# Mutating a nanobody against a methyltransferase DNA-binding domain

The target was a Cellvibrionaceae protein containing a methylated-DNA-[protein]-cysteine S-methyltransferase DNA-binding domain.

Target sequence: MINSHPHSHKKSEPPTEPISKEEALYLALSKIPKGKVITYGDLATLAGRPGAARWAGTMLKRLPKDTTLPWHRVINSHGTLSLREYTHRIELQRARLQEEGILFKGDKIPLSIYRW

Starting nanobody, numbered sequentially along the chain: QVQLQESGGGLVAAGGSLRLSCAASGNIFILFTMGWYRQAPGKERELVASIDFLGSTKYADSVKGRFTISRDNAKNTVYLAMASLKPEDTAVYYCAAVRNLKLSLSSIREEDYKYWGQGTQVTVSS

The two are predicted to dock like this:
């Protein structure tokens, strides 16, 4: 279950600051369980920007290389890993998902089994 | 706007233990990376321990194995459990916070922390 971020309405106590869509994206990212994956579109939707899969991908590319956020659990809608020029990241991503117990079918992850 | 309030400091004999607490205002505590810093008189403030929103931790070499940082997101509180205290641990201890989920603990520097508590004195007698 994915927790919703609070609305921007202020309460008498404690004050609730609005959560930006970038913050909502990183919070949603942090909650993806070991052994599960989501798509870039799923991540964008959880962040409050349905249809913004490209934006979600951009936000993940901004992460520093030593991030503790589980970017490796985000894949494309076809069940495959990133297709871009980050070949060394694809090998790392595959290794981490395999270590978490995901069984690949060739270059694809069966979304019916592993999609959170 | 975040306010941080430290508590739990005091005087303790060498070899003793203390537990510091830092209560944070607001309901966005889970977005914060939290740090404990300390400053002895005449010395530069130094990182003691930090913890990110995922619960990953970092410790100064001088406190590894003796101090434990932890967080309780339901209570908006971060803790520093200090054991095997030494006179050189004597300092004012400050709680600090930064609202930034994308940085790793190794990338966060003291100047990145935006919110700071007032500090609590820890004095370890020989």
């Amino acid at each position: 279950m994915i927790n919703s971020h609070p609305h921007s309405h202020k309460k008498s106590e404690p004050p609730t600051e609005p959560i930006s869509k970038e913050e909502a994206l990183y919070l949603a990212l942090s909650k993806i369980p070991k052994g599960k994956v989501i798509t870039y579109g799923d991540l964008a939707t959880l962040a409050g920007r349905p249809g913004a899969a490209r934006w979600a991908g951009t936000m993940l590319k901004r992460l520093p290389k030593d991030t503790t956020l589980p970017w490796h659990r985000v894949i494309n809608s076809h069940g495959t890993l990133s297709l871009r020029e980050y070949t060394h990241r694809i090998e790392l991503q595959r290794a981490r998902l395999q270590e978490e117990g995901i069984l690949f079918k060739g270059d694809k992850i069966p979304l019916s089994i592993y999609r959170w | 706007q975040v306010q941080l309030q430290e508590s739990g400091g005091g005087l303790v004999a060498a070899g003793g233990s203390l537990r510091l607490s830092c209560a944070a205002s607001g309901n966005i505590f889970i977005l914060f990376t939290m740090g404990w810093y300390r400053q002895a008189p005449g010395k530069e403030r130094e990182l003691v321990a930090s913890i990110d929103f995922l619960g990953s931790t970092k410790y100064a070499d001088s406190v590894k194995g003796r101090f434990t940082i932890s967080r309780d997101n339901a209570k908006n509180t971060v803790y520093l459990a200090m054991a095997s205290l030494k006179p050189e641990d004597t300092a004012v201890y400050y709680c600090a916070a930064v609202r930034n989920l994308k940085l790793s603990l190794s990338s966060i520097r003291e100047e990145d922390y935006k919110y700071w508590g007032q500090g609590t004195q820890v004095t370890v007698s020989s």

All structures and changes in binding here came from computation, not measurement.

1. The first mutant was I28L+R99Y. The binder's I28, in CDR1, rested against target E17, while R99, in CDR3, formed salt bridges with target E17 and E23 and hydrogen-bonded to the backbone of P18. After these mutations, the binder showed a predicted loss in affinity relative to the starting design, which remained the incumbent. No reliable binding mode emerged. Tyrosine cannot replace arginine's charge between acidic side chains, making R99Y the likelier cause, though the mutations were not separated.

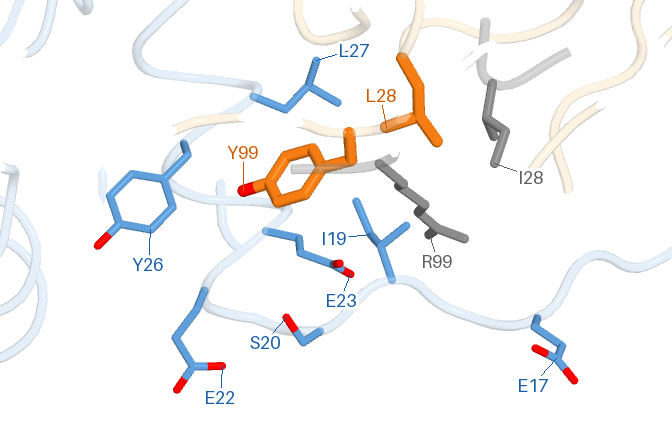
I28L+R99Y near target E17, I19 and E23, with old side chains in gray, new ones in orange and target residues in blue. The close-ups each come from a single predicted structure, whose polar contacts are dashed; only those that persist from model to model count as bonds in the text.

2. D52K reversed the charge of a CDR2 aspartate that hydrogen-bonded to target T68. Once it was introduced, the nanobody became a weaker binder in the prediction and could not be placed on the target with any certainty. Lysine is longer than aspartate and cannot accept a hydrogen bond, but it was unclear whether either difference was responsible.

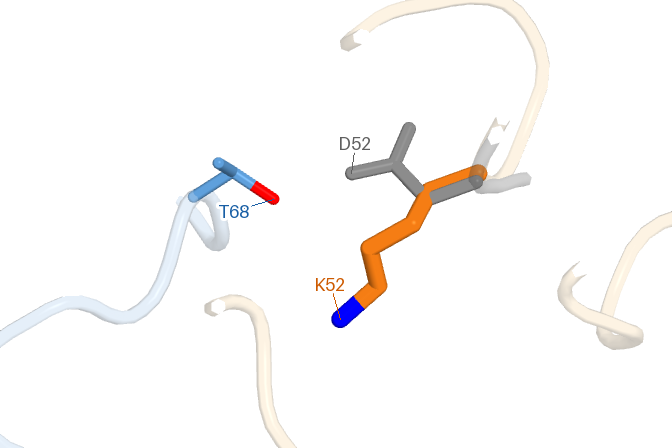
D52K laid onto the incumbent's pose, beside target T68.

3. R99L changed only the arginine that linked CDR3 to target E17, E23 and the P18 backbone. With leucine in place, predicted binding fell, and the model found no convincing arrangement for the complex. A hydrocarbon side chain offers nothing to carboxylates or a backbone carbonyl, so this acidic patch probably needed a positively charged hydrogen-bond donor.

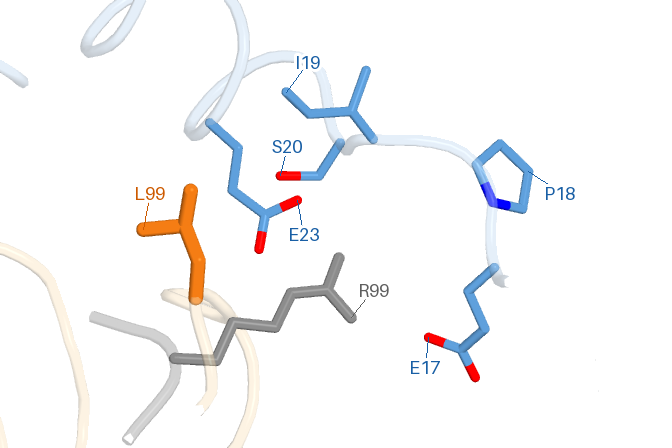
R99L with target E17, P18 and E23.

4. F53M replaced a CDR2 phenylalanine that lay against target S30 and L69. With methionine, the modelled complex seemed more loosely bound, and its geometry was uncertain. The mutation kept a sizeable hydrophobic side chain, so hydrophobicity alone was apparently not enough here. There were no dependable new contacts to explain more.

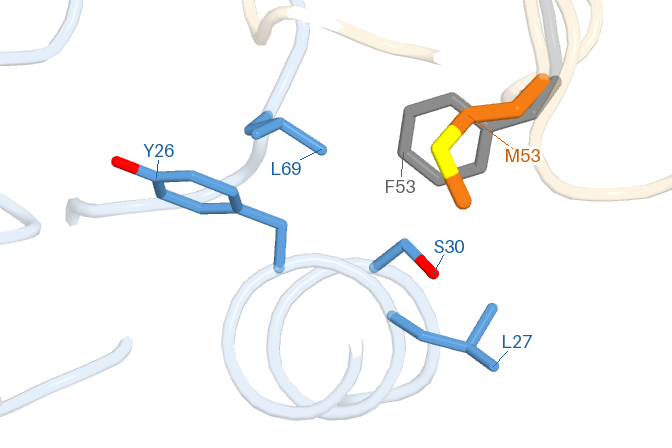
F53M superimposed on the incumbent's pose, near target S30 and L69.

5. L54E put a charge on the next CDR2 position, where leucine touched target S30, T68 and L69. Bearing this substitution, the binder was predicted to bind less strongly, with no trustworthy docking position. Glutamate is costly to strip of water, and it probably made a poor substitute for leucine's nonpolar contact.

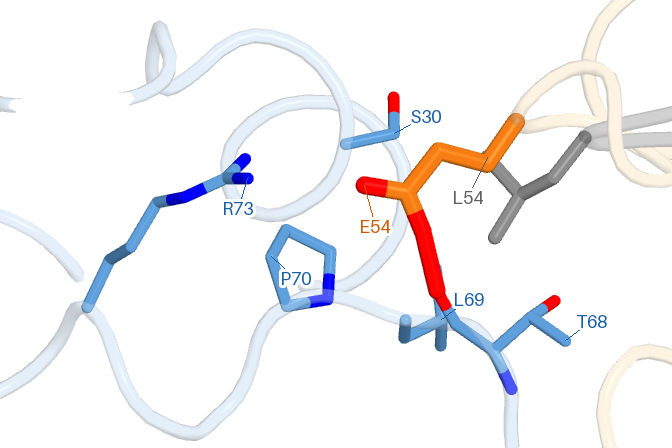
L54E with target S30, T68, L69 and R73.

6. L54Y+R99A enlarged the leucine lying on target S30, T68 and L69, and cut back the arginine held by E17, E23 and P18. The binder showed a drop in computed affinity against the incumbent, and its placement was unresolved. Given the result for R99L, losing the arginine could have been sufficient, so this mutant said little about tyrosine at 54.

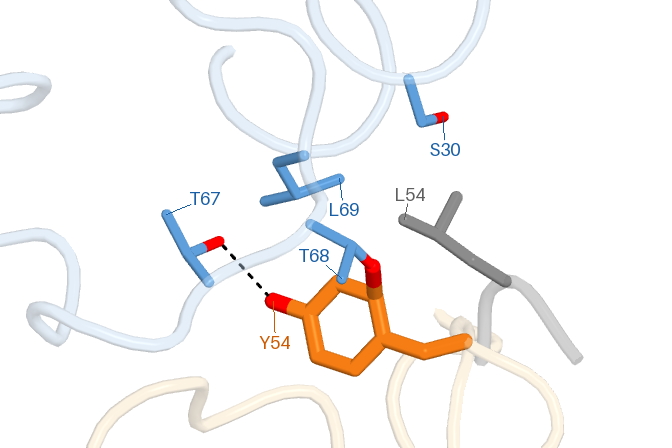
L54Y beside target S30, T67, T68 and L69.

7. L101F enlarged a CDR3 leucine that sat against Y26 and L27 on a target helix. The mutation made the nanobody a weaker predicted binder, without a well-defined complex. Phenylalanine is also hydrophobic, so shape was the likelier problem: a broad, rigid ring may not fit where a branched side chain did.

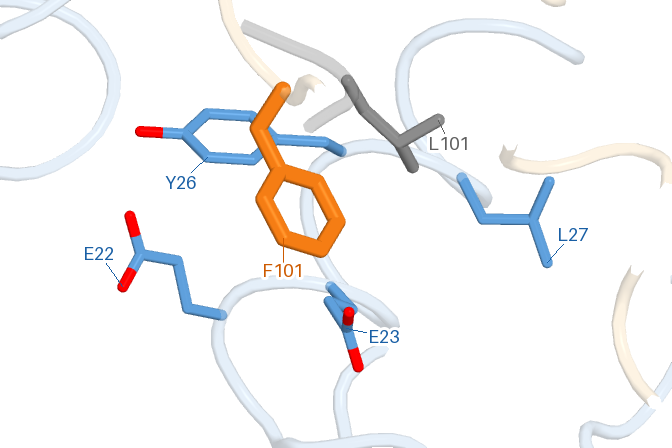
L101F laid onto the incumbent's pose, facing target E23, Y26 and L27.

8. L101Y offered a ring with a hydroxyl in place of the same leucine on target Y26 and L27. With tyrosine there, computed binding fell, and again no credible binding mode appeared. Both aromatic results suggested that this spot on the helix preferred a compact aliphatic side chain.

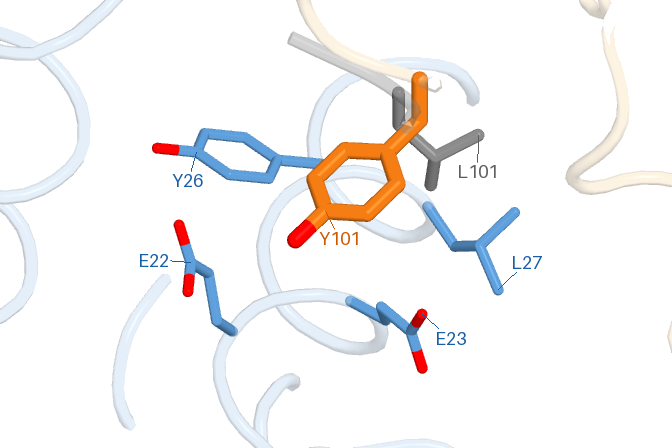
L101Y with target E22, E23, Y26 and L27.

9. F53N swapped the phenylalanine on target S30 and L69 for a small polar amide. The predicted complex seemed more tightly bound, and this mutant became the incumbent. N53 made only glancing contact with target L27 and S30, so new contacts did not account for the gain. Taken with F53M, the result hinted that a shorter, more polar residue let CDR2 settle more comfortably beside the serine.

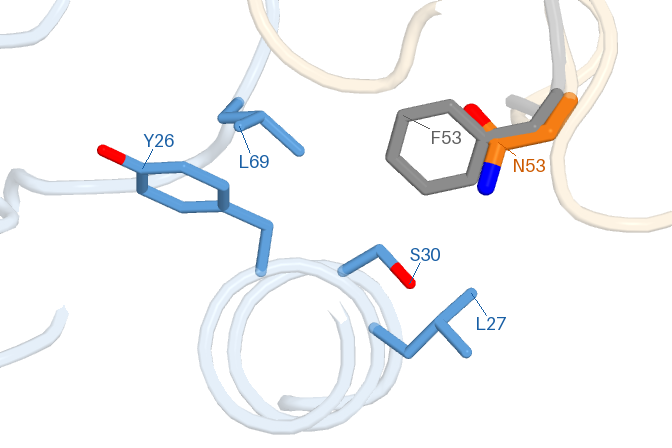
F53N near target L27, S30 and L69.

10. D52L, made on the new incumbent, removed the aspartate that hydrogen-bonded to target T68. Carrying leucine, the binder was expected to hold the target less strongly, and the mutation was dropped. L52 did lean on T68. Elsewhere, the binder's R99 gained packing against target E17, and its L103 formed a backbone-to-backbone hydrogen bond with T68. These additions did not explain the loss, although position 52 may simply have suited a polar side chain better.

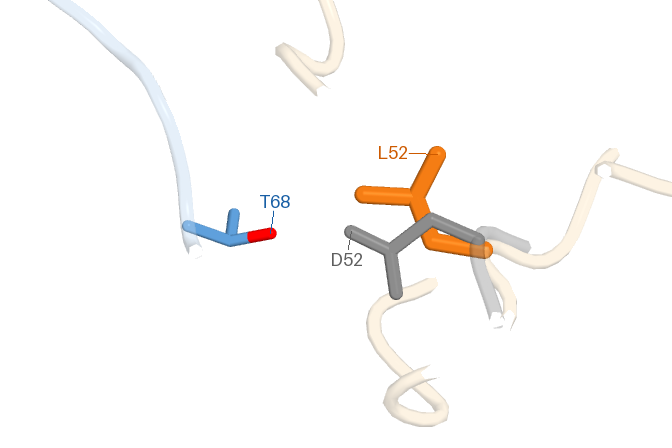
D52L beside target T68.

11. D52K again replaced the aspartate bonded to target T68, this time with N53 next door. The binder showed a predicted gain in affinity over the incumbent and took its place, now carrying D52K+F53N. K52 only grazed T68. The binder's L54 picked up contact with target K31, while L101 lost a contact with target E23 and S106 lost its hydrogen bond to target D66. Those shifts suggested a small repositioning more than any direct contribution from lysine. The same mutation had lowered predicted binding beside F53, so its effect depended on its neighbor.

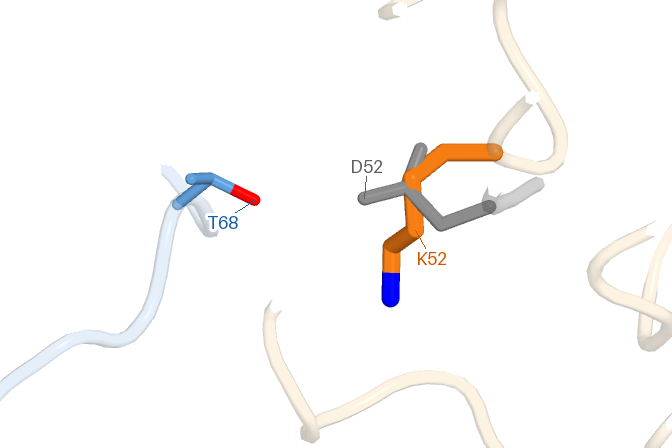
D52K next to target T68.

12. L31N changed a CDR1 leucine that, in the incumbent, nestled against target I19 and E23. Once asparagine was introduced, the nanobody became a much weaker binder in the model, with no settled position on the target. Asparagine is close to leucine in size but polar, so the likely cost was the hydrophobic contact with I19.

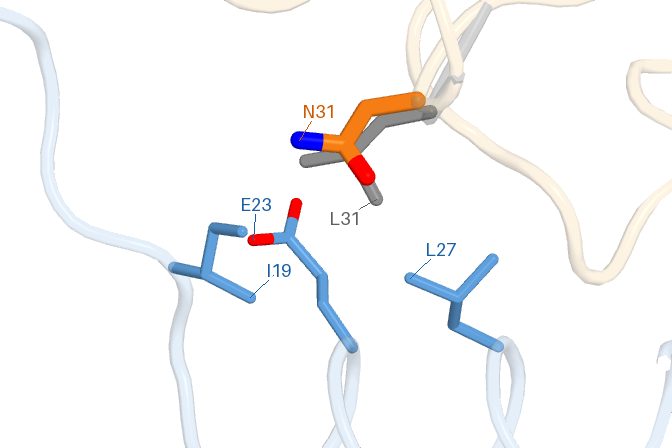
L31N overlaid on the incumbent's pose, with target I19, E23 and L27.

13. S107D replaced a CDR3 serine that hydrogen-bonded to target D66. With aspartate in place, predicted binding fell sharply, and the complex could not be modelled reliably. The mutation exchanged a hydrogen-bond donor for a negative charge beside another negative charge, making repulsion from D66 a plausible cause.

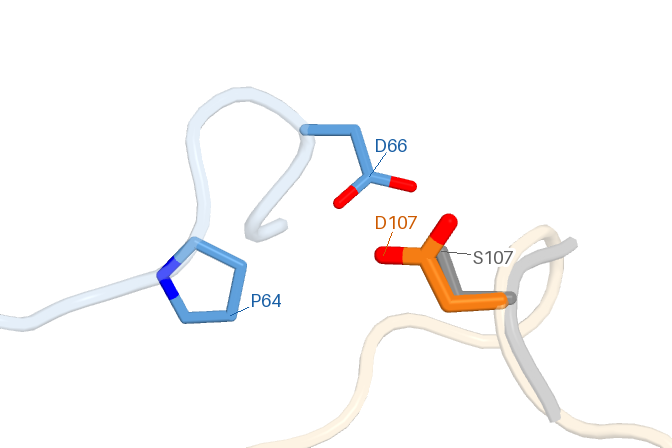
S107D laid onto the incumbent's pose, near target P64 and D66.

14. K102A+R109S trimmed two basic residues in CDR3. In the incumbent, K102 formed a salt bridge with target E22, lay against Y26, L63 and P64, and hydrogen-bonded through its backbone to T67. R109 had no consistent contact with the target. With both mutations, the computed complex seemed far more tightly bound, and the mutant became the incumbent. A102 kept the contacts with Y26 and P64 and the backbone bond to T67, giving up E22 and L63, while S109 also made no lasting contact. The salt bridge was thus dispensable in this combination. Alanine may have let the loop sit more snugly, or serine may have altered its conformation, but neither mutation was tested alone.

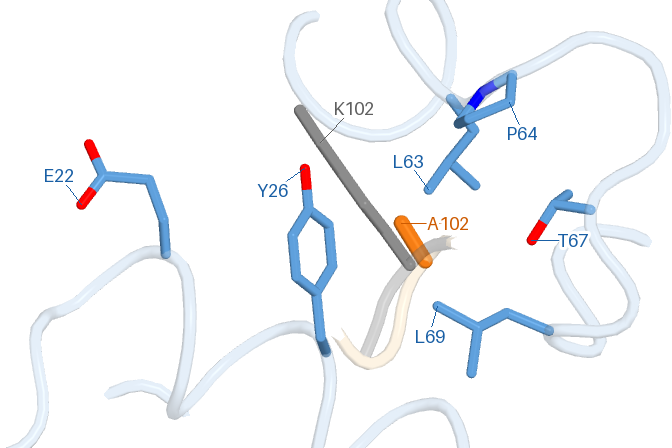
K102A with target E22, Y26, L63, P64 and T67.

15. L54P put proline into CDR2, where leucine now rested on target S30 and K31. Bearing this substitution, the binder was predicted to bind less strongly, and the incumbent stayed. P54 still touched S30 but no longer reached K31. The binder's N53 also lost a hydrogen bond to target S30, and its L31 lost contact with target L27. Proline's short reach and constrained backbone probably disturbed the loop, with effects that spread to CDR1.

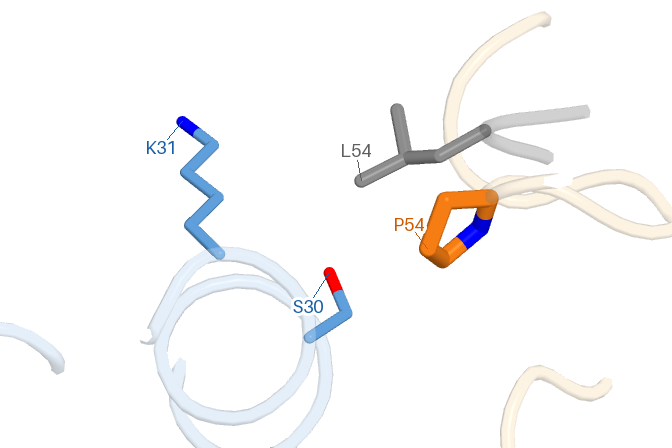
L54P beside target S30 and K31.

The best design overall was mutant 14, carrying D52K+F53N+K102A+R109S. Its predicted binding was far stronger than that of the starting nanobody, and its interface was modelled with confidence.

Final sequence: QVQLQESGGGLVAAGGSLRLSCAASGNIFILFTMGWYRQAPGKERELVASIKNLGSTKYADSVKGRFTISRDNAKNTVYLAMASLKPEDTAVYYCAAVRNLALSLSSISEEDYKYWGQGTQVTVSS

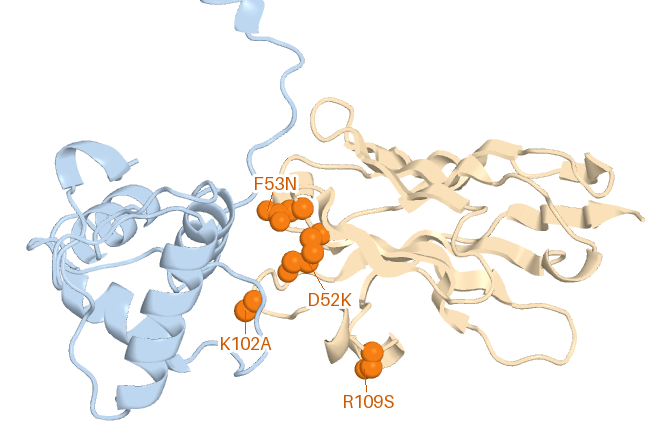
The final complex, with the target in pale blue, the binder in pale orange and the side chains that differ from the start as orange spheres.

For this target, the predictions favored a charged anchor flanked by aliphatic contacts. The anchor was the binder's R99, reaching target E17, E23 and the P18 backbone. Around it, L31 covered target I19, E23 and L27, and L101 lay on Y26 and L27. The rest of CDR1 extended this surface, with N27 at target T16 and E17, I28 on E17 and I19, and I30 on L27.

In CDR2, the predictions favored a small polar N53 hydrogen-bonding to target S30, with L54 against S30 and K31. Lysine at 52 helped only after F53N. In CDR3, alanine was enough at 102, in the company of S109, to touch target Y26 and P64 while its backbone bonded to T67. S104 supplied a hydrogen-bond donor to target D66.

The changes to avoid, by these predictions, were removing the arginine at 99, placing aromatic rings at 101, making 31 polar, using leucine at 52, methionine at 53 or glutamate or proline at 54, and bringing a negative charge to 107 beside target D66.